# Side-chain replacements in an antibody Fv against a DUF4258 domain-containing protein

The target, a DUF4258 domain-containing protein: MNFEIIGKTEQIEVIASGKSIHDLRRLEKQYGQGKWRKLKGIALVRLTNGRIRRAELHWYEAHGMGKKEIKRKRYLD

The starting Fv, with heavy (HC) and light (LC) chains each numbered sequentially: VH: EVQLVESGGGLVQPGGSLRLSCAASGYSISDSYVHWVRQAPGKGLEWIGGIDPFLNITIFSPKFKGRFTISADTSKNTAYLQMNSLRAEDTAVYYCARSTLMVVFAYWGQGTLVTVSS VL: DIQMTQSPSSLSASVGDRVTITCRASSSSSDDSLHWYQQKPGKAPKLLIYSDTRLQSGVPSRFSGSRSGTDFTLTISSLQPEDFATYYCQQDLFLKLLYTFGQGTKVEIK

Co-folded model of the target and the binder:
Amino acid sequence: MNFEIIGKTEQIEVIASGKSIHDLRRLEKQYGQGKWRKLKGIALVRLTNGRIRRAELHWYEAHGMGKKEIKRKRYLD
Amino acid sequence: EVQLVESGGGLVQPGGSLRLSCAASGYSISDSYVHWVRQAPGKGLEWIGGIDPFLNITIFSPKFKGRFTISADTSKNTAYLQMNSLRAEDTAVYYCARSTLMVVFAYWGQGTLVTVSS
Amino acid sequence: DIQMTQSPSSLSASVGDRVTITCRASSSSSDDSLHWYQQKPGKAPKLLIYSDTRLQSGVPSRFSGSRSGTDFTLTISSLQPEDFATYYCQQDLFLKLLYTFGQGTKVEIK
Repeated sequence: MNFEIIGKTEQIEVIASGKSIHDLRRLEKQYGQGKWRKLKGIALVRLTNGRIRRAELHWYEAHGMGKKEIKRKRYLD
Repeated sequence: EVQLVESGGGLVQPGGSLRLSCAASGYSISDSYVHWVRQAPGKGLEWIGGIDPFLNITIFSPKFKGRFTISADTSKNTAYLQMNSLRAEDTAVYYCARSTLMVVFAYWGQGTLVTVSS
Repeated sequence: DIQMTQSPSSLSASVGDRVTITCRASSSSSDDSLHWYQQKPGKAPKLLIYSDTRLQSGVPSRFSGSRSGTDFTLTISSLQPEDFATYYCQQDLFLKLLYTFGQGTKVEIK
């Protein structure tokens, strides 16, 4: 990750699960078989230039495992 | 070997507070949710809530939202359950549990007994 | 409200009997899964069956799980002395980040 997550991640929502995840087969091959879901949440992030931005983050997990490929989807500030 | 060890249980008066600890070993608690489940004497299992320590996300059963607080200290590899304004019905064995990729409550600690009594 | 109704609350059986325990969910999604746990007095629950039908490693093959819609069944094909315990179903409401246990079934020696 080229940013740092600061404090709590809030407004957690499941936005895709199982078969509705386009990359499901890749996730399972790379990280293992599991009950995969794609989530979004809102957090403060510290950028590489030191600025702090409020961002919507997306990630994949299976029961909290595999918090992989965390992406800043958009800034909200 | 994955182990979870609960501690901090004991006798407390109604209206009191207590903090339980779930010390993990054999893995990093940042890797998965840590959950709290309780069981009143002679009764069934009841999910309280869980924490993802890496993203600092907490989730709760609707019954417990606002009553208890869940936190973690990754440097100590330990999760916590803070219980306030305790009542007699909170008397239970409190377990922590760890998820795997397929199962939410895959590994369990031995439990710690909380007794709320005058 | 999402509820698991587990039946029976208790049963008496003899060694060698076929035992069936049922859980019914008040609602279901194709993404939801159900797990079965065994608990002996003074011990933490132990996972038996996960994701409706999958046998946990180290669990004897006399245990099996099945699903039909919102009805879930744990079967012990030939009850053994070590199987006298309380059994719980637990639903994983995957899209809701919610988890619910059935009230338990105590299996006792006849």

All structures and binding effects described here are computed, and none has been measured.

## 1. HC Ser99 to Ala and HC Leu101 to Gly

HC Ser99 rests against the target's His63, while HC Leu101 lies across Gly32, Gln33, Ala62 and Met65 and makes a main-chain hydrogen bond with Lys35. (Residues without HC or LC belong to the target.) In silico, replacing them with Ala and Gly should lower affinity, so the starting design remains the incumbent.

HC Ala99 still meets His63, but HC Gly101 keeps only the main-chain bond. The missing leucine packing is the likeliest cost, perhaps compounded by a more flexible CDR-H3.

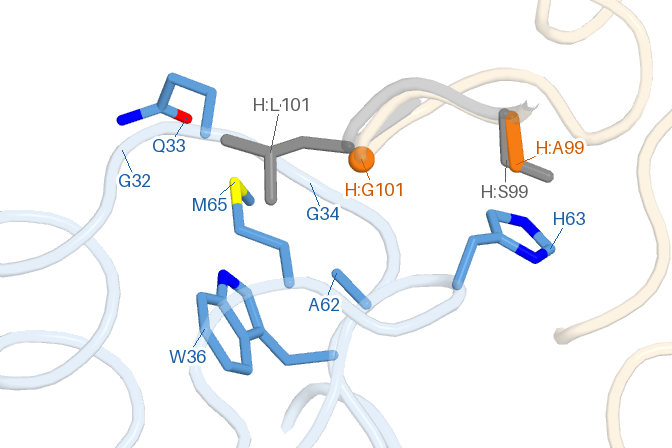
HC Leu101 to Gly and HC Ser99 to Ala near Gln33, His63 and Met65, with old side chains gray, new ones orange and target residues blue. The close-ups each come from a single predicted structure, whose polar contacts are dashed; the description keeps to bonds found in a majority of the models.

## 2. HC Tyr33 to Lys, HC Ile57 to Gln and HC Val104 to Asn

HC Tyr33 covers Gly64, HC Ile57 sits against Thr9, Ile12 and Trp59, and HC Val104 grazes His63. Under these replacements, predicted binding is much worse.

The mutant cannot be placed reliably on the target, so there are no new contacts to read. Each replacement trades nonpolar surface for a polar group, which plausibly undermines packing.

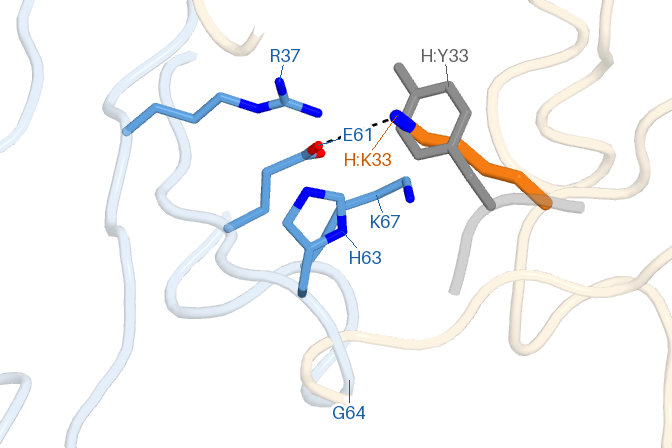
HC Tyr33 to Lys, with the target's Glu61, His63, Gly64 and Lys67.

## 3. HC Leu55 to Phe, HC Leu101 to Arg and LC Leu93 to Glu

HC Leu55 touches Trp59 and Lys67 and hydrogen-bonds to Thr9 through its backbone. HC Leu101 spans Gly32, Gln33, Ala62 and Met65, while LC Leu93 has no consistent partner. Taken together, the replacements appear to favor binding in the model, and this mutant becomes the incumbent.

HC Phe55 keeps the leucine's contacts and also reaches Ile5 and Ile70. HC Arg101 retains Ala62, Met65 and the main-chain bond with Lys35, and adds a hydrogen bond to the Gln33 backbone. LC Glu93 remains disengaged. Fuller hydrophobic packing and the added bond could each help, but their contributions cannot be separated.

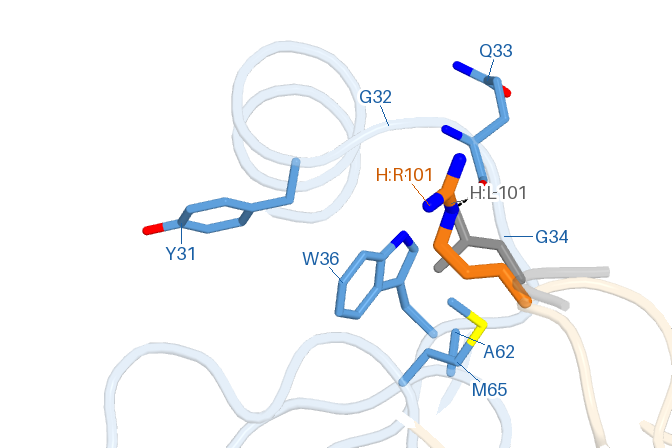
HC Leu101 to Arg, with the target's Tyr31, Gly32, Gln33, Ala62 and Met65.

## 4. HC Phe55 to Ser, HC Arg98 to Tyr and HC Ser99 to Tyr

HC Phe55 lies among Ile5, Trp59, Lys67 and Ile70, HC Arg98 brushes Met65, and HC Ser99 meets His63. When these replacements enter the incumbent, modelled binding is greatly weakened.

No dependable binding geometry emerges. Serine is probably too small and polar to stand in for the ring, and the tyrosines may also disturb the base of CDR-H3.

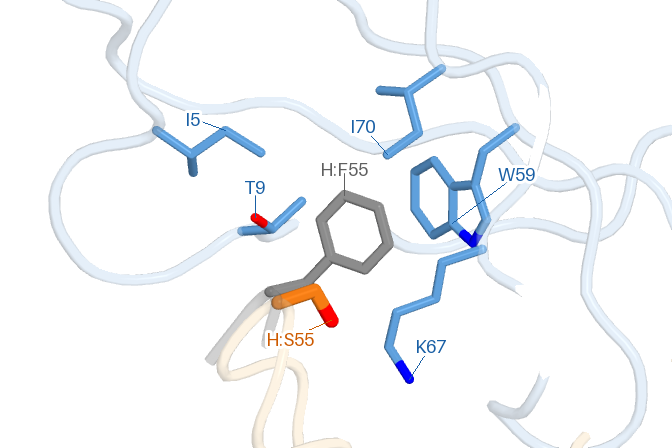
HC Phe55 to Ser, overlaid on the earlier design's pose, with the target's Ile5, Trp59, Lys67 and Ile70.

## 5. HC Phe55 to Trp, HC Arg101 to Glu and LC Asp31 to Glu

HC Phe55 occupies the patch around Trp59, HC Arg101 bonds to the Gln33 backbone, and LC Asp31 hydrogen-bonds with Ser17 and Lys35. Assessed with all three replacements, the binder is predicted to fall far short of the incumbent.

Its placement is uncertain, leaving only chemistry to go on. The indole may be too bulky for the patch, and a glutamate side chain cannot donate a hydrogen bond to a backbone carbonyl as arginine can.

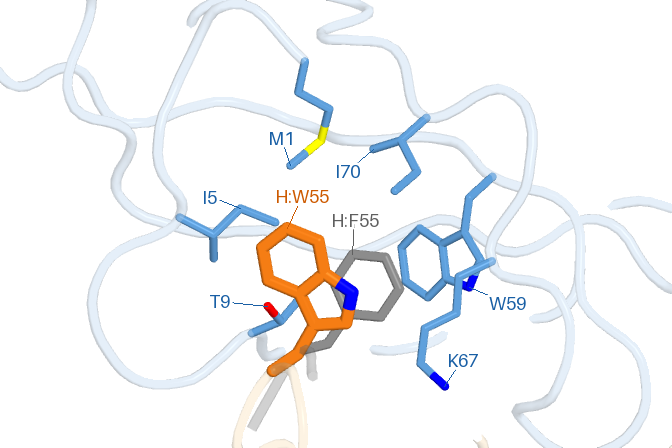
HC Phe55 to Trp, overlaid on the earlier design's pose, with the target's Met1, Ile5, Trp59 and Ile70.

## 6. HC Asp31 to Tyr, HC Asn56 to Asp and LC Leu97 to Asp

HC Asp31 skims the loop from Gly64 to Lys67, HC Asn56 contacts Gly7 and Lys8, and LC Leu97 leans on Arg37. In silico, this combination should lower affinity sharply.

The new contacts look reasonable: HC Tyr31 meets Met65, HC Asp56 keeps Lys8, and LC Asp97 forms a salt bridge with Arg37. However, HC Ile57 loses Thr9 and Trp59, and LC Asp31 loses its bond to Ser17. The ion pair apparently cannot pay for poorer seating elsewhere.

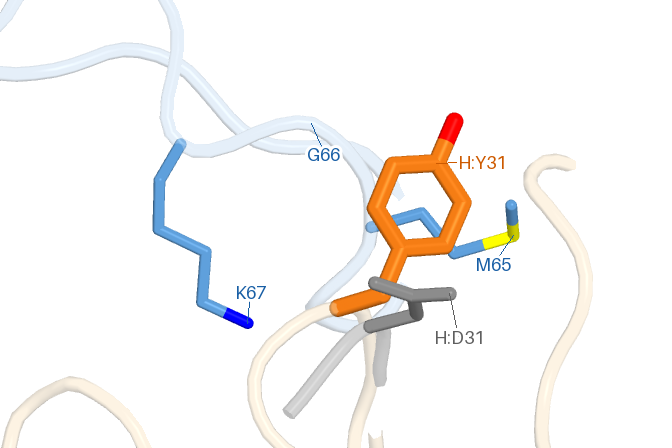
HC Asp31 to Tyr, with the target's Met65, Gly66 and Lys67.

## 7. HC Phe55 to Thr

The HC Phe55 ring contacts Ile5, Trp59, Lys67 and Ile70, while its backbone bonds to Thr9. Under this single replacement, computed binding is much worse.

Threonine retains only Lys67 and Ile70, and extra packing of HC Arg101 against Gly32 and Gln33 does not compensate. The Thr9 bonds disappear too, suggesting that a well-fitted hydrophobic side chain holds this part of the CDR-H2 backbone in register.

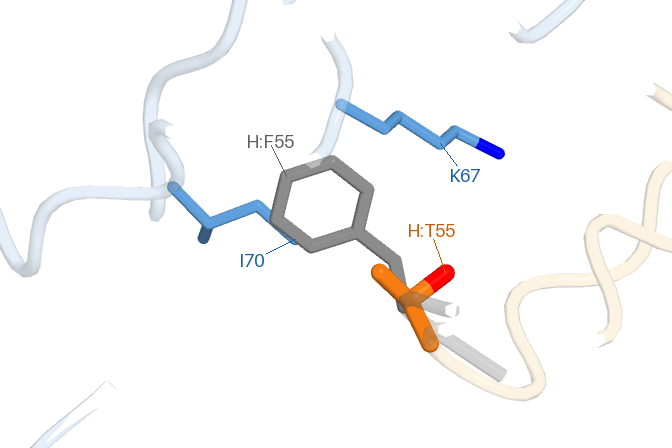
HC Phe55 to Thr, with the earlier binder overlaid on the new pose beside the target's Lys67 and Ile70.

## 8. HC Ile57 to Glu

HC Ile57 nestles against Thr9, Ile12 and Trp59. Taken on its own, the glutamate appears to disfavor binding strongly in the prediction.

The modelled complex is too uncertain to inspect. A carboxylate on this largely nonpolar surface would have to shed water without a countercharge, which is a likely explanation.

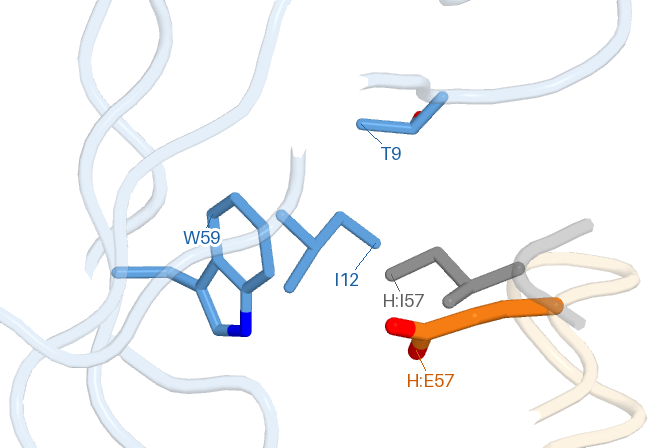
HC Ile57 to Glu, with the target's Thr9, Ile12 and Trp59.

## 9. HC Phe55 to Thr, HC Ser99 to Pro and LC Leu97 to Ala

HC Phe55 fills the Trp59 patch, HC Ser99 abuts His63, and LC Leu97 rests on Arg37. When these replacements are introduced, binding is expected to weaken severely.

Each new residue makes only glancing contact. HC Phe54 also loses Ile70, HC Met102 loses Lys35, and the bond from LC Asp31 to Ser17 goes. Threonine alone is already costly, so we learn little about the proline or alanine.

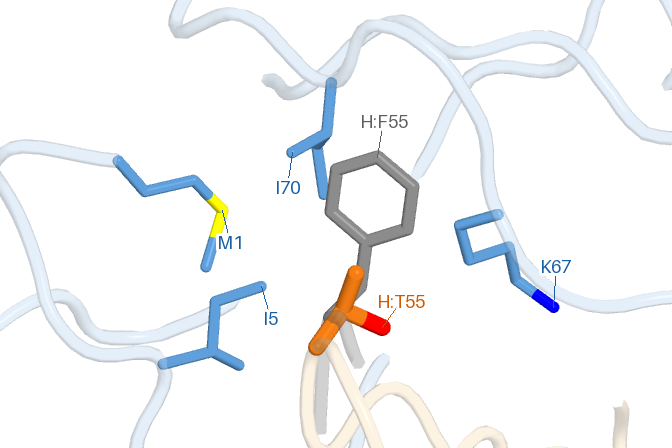
HC Phe55 to Thr, with the earlier binder overlaid on the new pose beside the target's Met1, Ile5, Lys67 and Ile70.

## 10. HC Phe55 to Tyr and LC Leu97 to Ile

This mutant adds a hydroxyl to the ring lying against Ile5 and Trp59, and moves the branch point of the side chain touching Arg37. Assessed computationally, it underperforms the incumbent by a wide margin.

LC Ile97 contacts Val14, Arg37 and Leu39. HC Tyr55, though, sits against Met1, Lys67 and Ile70, giving up Ile5, Trp59 and the Thr9 bonds, while HC Phe54 loses Lys67 and Ile70. The hydroxyl may fit the patch poorly and displace CDR-H2. Gains such as a bond from HC Tyr33 to Lys67 do not make up the difference.

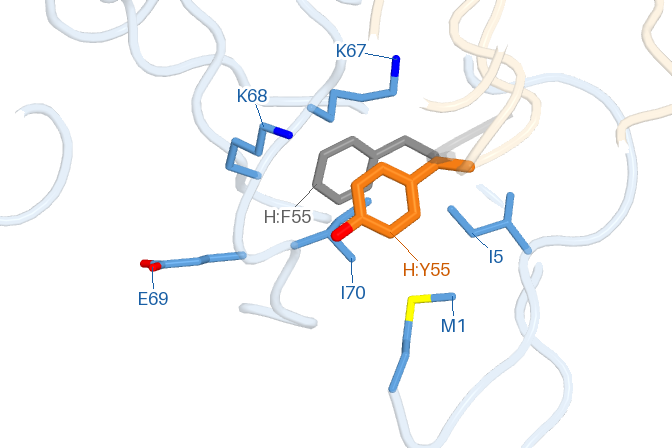
HC Phe55 to Tyr, with the earlier binder overlaid on the new pose beside the target's Met1, Ile5, Lys67 and Ile70.

## 11. HC Asn56 to Asp and LC Phe94 to Trp

HC Asn56 touches Gly7 and Lys8. LC Phe94 sits among Ser17, Lys35, Trp36, Arg37 and His63, with a backbone hydrogen bond to Arg37. In silico, the pair should reduce affinity.

LC Trp94 loses Trp36, His63 and that bond, and HC Asp56 hardly reaches Lys8. Next door, HC Phe55 slips off Ile5 and Ile70. Despite some new contacts from HC Arg101 and LC Ser33, both aromatic sites seem less well seated, and either replacement could be responsible.

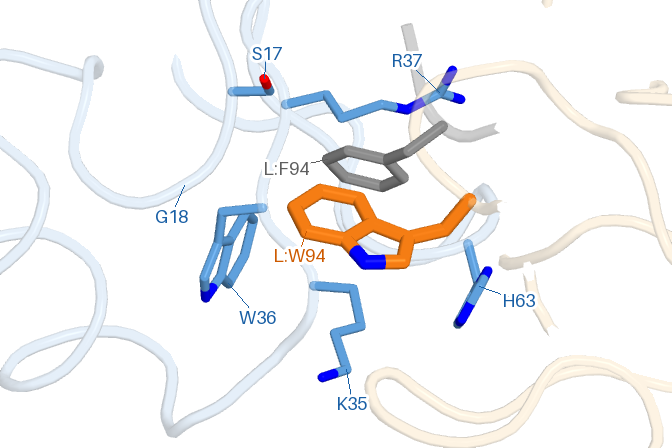
LC Phe94 to Trp, with the target's Ser17, Lys35, Trp36, Arg37 and His63.

## 12. HC Thr100 to Asn and LC Ser33 to Asp

Both residues are peripheral: HC Thr100 grazes Ala62, His63 and Met65, and LC Ser33 just reaches Lys35. Under these replacements, predicted binding is better, and the mutant takes over as incumbent.

HC Asn100 stays marginal, whereas LC Asp33 forms a salt bridge with Lys35. That bridge is the more plausible source of the gain, although it is not tested alone. Meanwhile, HC Met102 comes away from Lys35 and LC Leu97 from Arg37.

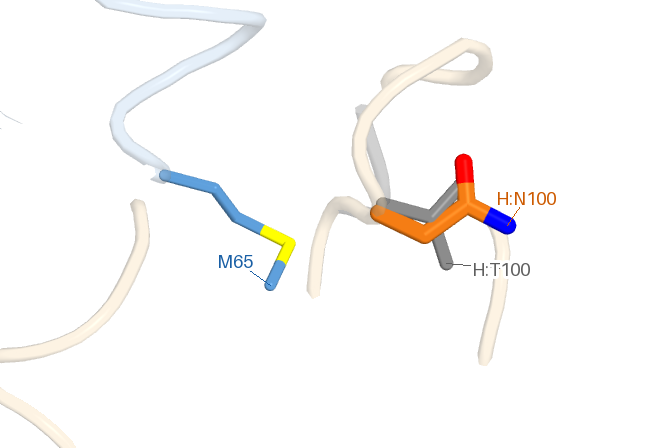
HC Thr100 to Asn, with the target's Met65.

## 13. LC Leu95 to Val

LC Leu95, in CDR-L3, lies against Val14 on a target strand. By itself, the shorter side chain is predicted to favor binding, and it is carried forward.

Valine keeps the Val14 contact. Elsewhere, HC Asp31 gains a main-chain bond with Gly66 and HC Met102 returns to Lys35, while HC Ser30 loses its bond to Lys67 and HC Ser99 eases off His63. The Fv may settle a little differently, but the local contacts do not explain the gain.

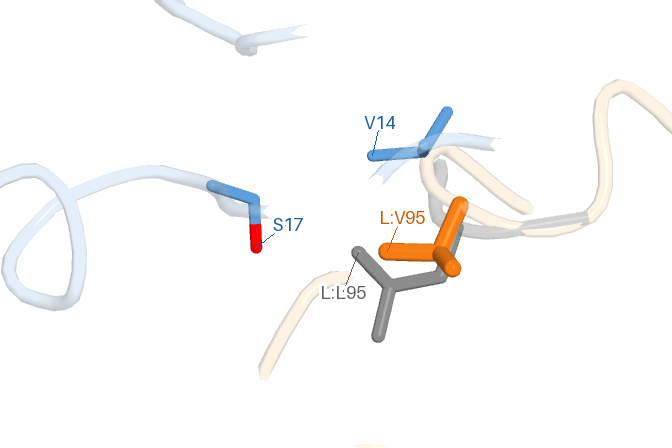
LC Leu95 to Val, with the target's Val14 and Ser17.

## 14. HC Val104 to Arg and LC Phe94 to Ser

HC Val104 now presses against His63, as does LC Phe94, which also covers Ser17 and Lys35 through Arg37. When both replacements are made in the incumbent, computed binding drops steeply.

LC Ser94 keeps only the backbone bond to Arg37. HC Arg104 touches and hydrogen-bonds to His63, but brings its positive charge close to Arg37. Lost aromatic packing and charge repulsion probably both contribute, and HC Arg101 also loses its bond to Gln33.

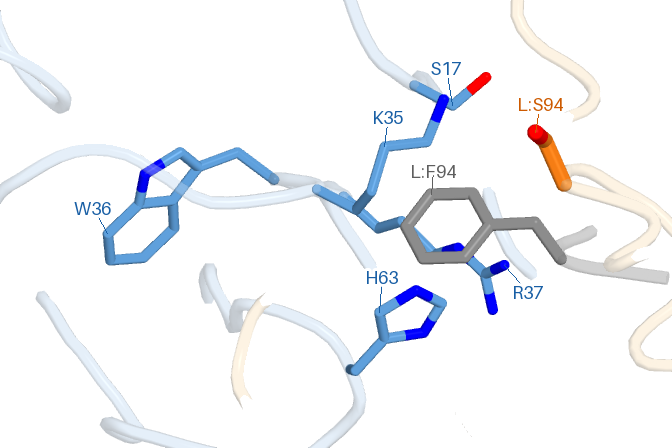
LC Phe94 to Ser, with the target's Ser17, Lys35, Trp36, Arg37 and His63.

## 15. HC Phe55 to Ile

In the incumbent, HC Phe55 bridges Ile5, Thr9, Trp59, Lys67 and Ile70. Assessed with isoleucine here, the binder is expected to underperform.

HC Ile55 holds Ile5, Thr9 and Trp59 but loses Lys67, Ile70 and part of the hydrogen bonding to Thr9. The penalty is milder than threonine's against the earlier incumbent. Hydrophobicity seems to secure part of the patch, with the phenyl ring's reach needed to span it.

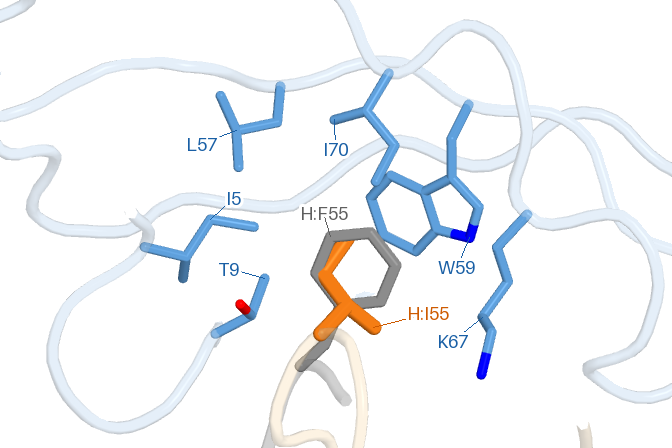
HC Phe55 to Ile, with the target's Ile5, Thr9, Trp59, Lys67 and Ile70.

## 16. HC Ile57 to Leu, HC Ser99 to Tyr and HC Met102 to Thr

HC Ile57 contacts Thr9, Ile12 and Trp59, HC Ser99 lightly touches His63 and Met65, and HC Met102 lies along Gly34 and Lys35. In silico, these replacements should lower affinity greatly.

The mutant has no trustworthy orientation on the target. The same is true of the other mutant carrying HC Tyr99, which hints at crowding there, though neither isolates it.

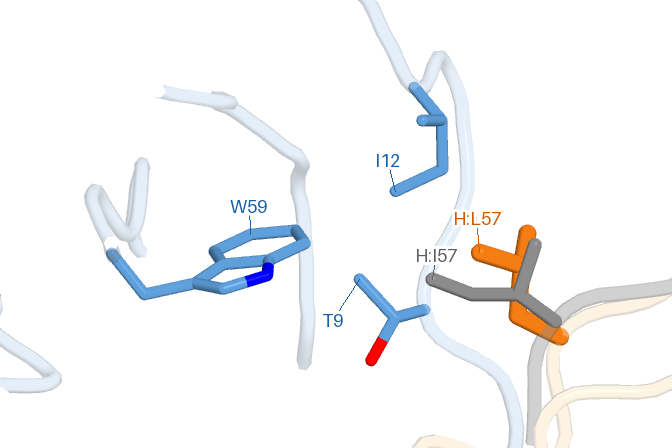
HC Ile57 to Leu, with the target's Thr9, Ile12 and Trp59.

## 17. HC Val104 to Leu, LC Asp92 to Asn and LC Phe94 to His

These residues converge on His63, with LC Asp92 hydrogen-bonding to it and LC Phe94 extending over Ser17 and Lys35 through Arg37. Under the combined replacements, modelled binding is far worse.

HC Leu104 still meets His63, but LC Asn92 loses the hydrogen bond. LC His94 retains only Lys35 packing and the backbone bond to Arg37. A looser CDR-L3 grip is the likely cause, even with a new bond from LC Tyr99 to Arg37.

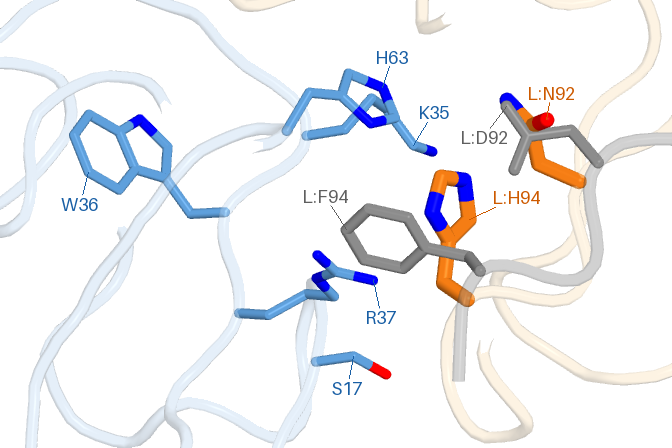
LC Phe94 to His and LC Asp92 to Asn, with the target's Ser17, Lys35, Trp36, Arg37 and His63.

## The final design and what the target wants

The best design is mutant 13, predicted to bind far better than the start and with a confidently modelled interface. It carries HC Phe55, HC Asn100, HC Arg101, LC Asp33, LC Glu93 and LC Val95.

Its sequence: VH: EVQLVESGGGLVQPGGSLRLSCAASGYSISDSYVHWVRQAPGKGLEWIGGIDPFFNITIFSPKFKGRFTISADTSKNTAYLQMNSLRAEDTAVYYCARSNRMVVFAYWGQGTLVTVSS VL: DIQMTQSPSSLSASVGDRVTITCRASSSSSDDDLHWYQQKPGKAPKLLIYSDTRLQSGVPSRFSGSRSGTDFTLTISSLQPEDFATYYCQQDEFVKLLYTFGQGTKVEIK

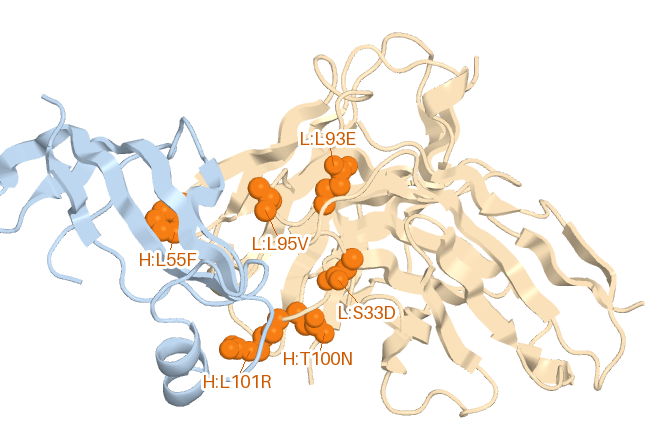
The final complex, with the target pale blue, the binder pale orange and side chains that differ from the start as orange spheres.

The predictions favor a hydrophobic CDR-H2 against the surface around Trp59. Single replacements give the clearest evidence here: Phe at HC 55 outranks Ile and especially Thr, and Ile at HC 57 far outranks Glu. They also favor Val over Leu at LC 95, beside Val14.

The remaining preferences come from combined replacements and are less certain. They point to Phe at LC 94 against Lys35 through Arg37, Asp at LC 92 for His63, and Asp at LC 33 for Lys35. At HC 101 they favor Arg, which can both pack against Ala62 and Met65 and bond to the backbone from Tyr31 to Gln33.

The predictions argue against small or polar residues at the hydrophobic anchors, bulk at HC 99 and positive charge near Arg37. Even Tyr or Trp at HC 55, and Trp or His at LC 94, appear only in mutants predicted to bind less well, so these sites seem to prefer a plain phenyl ring.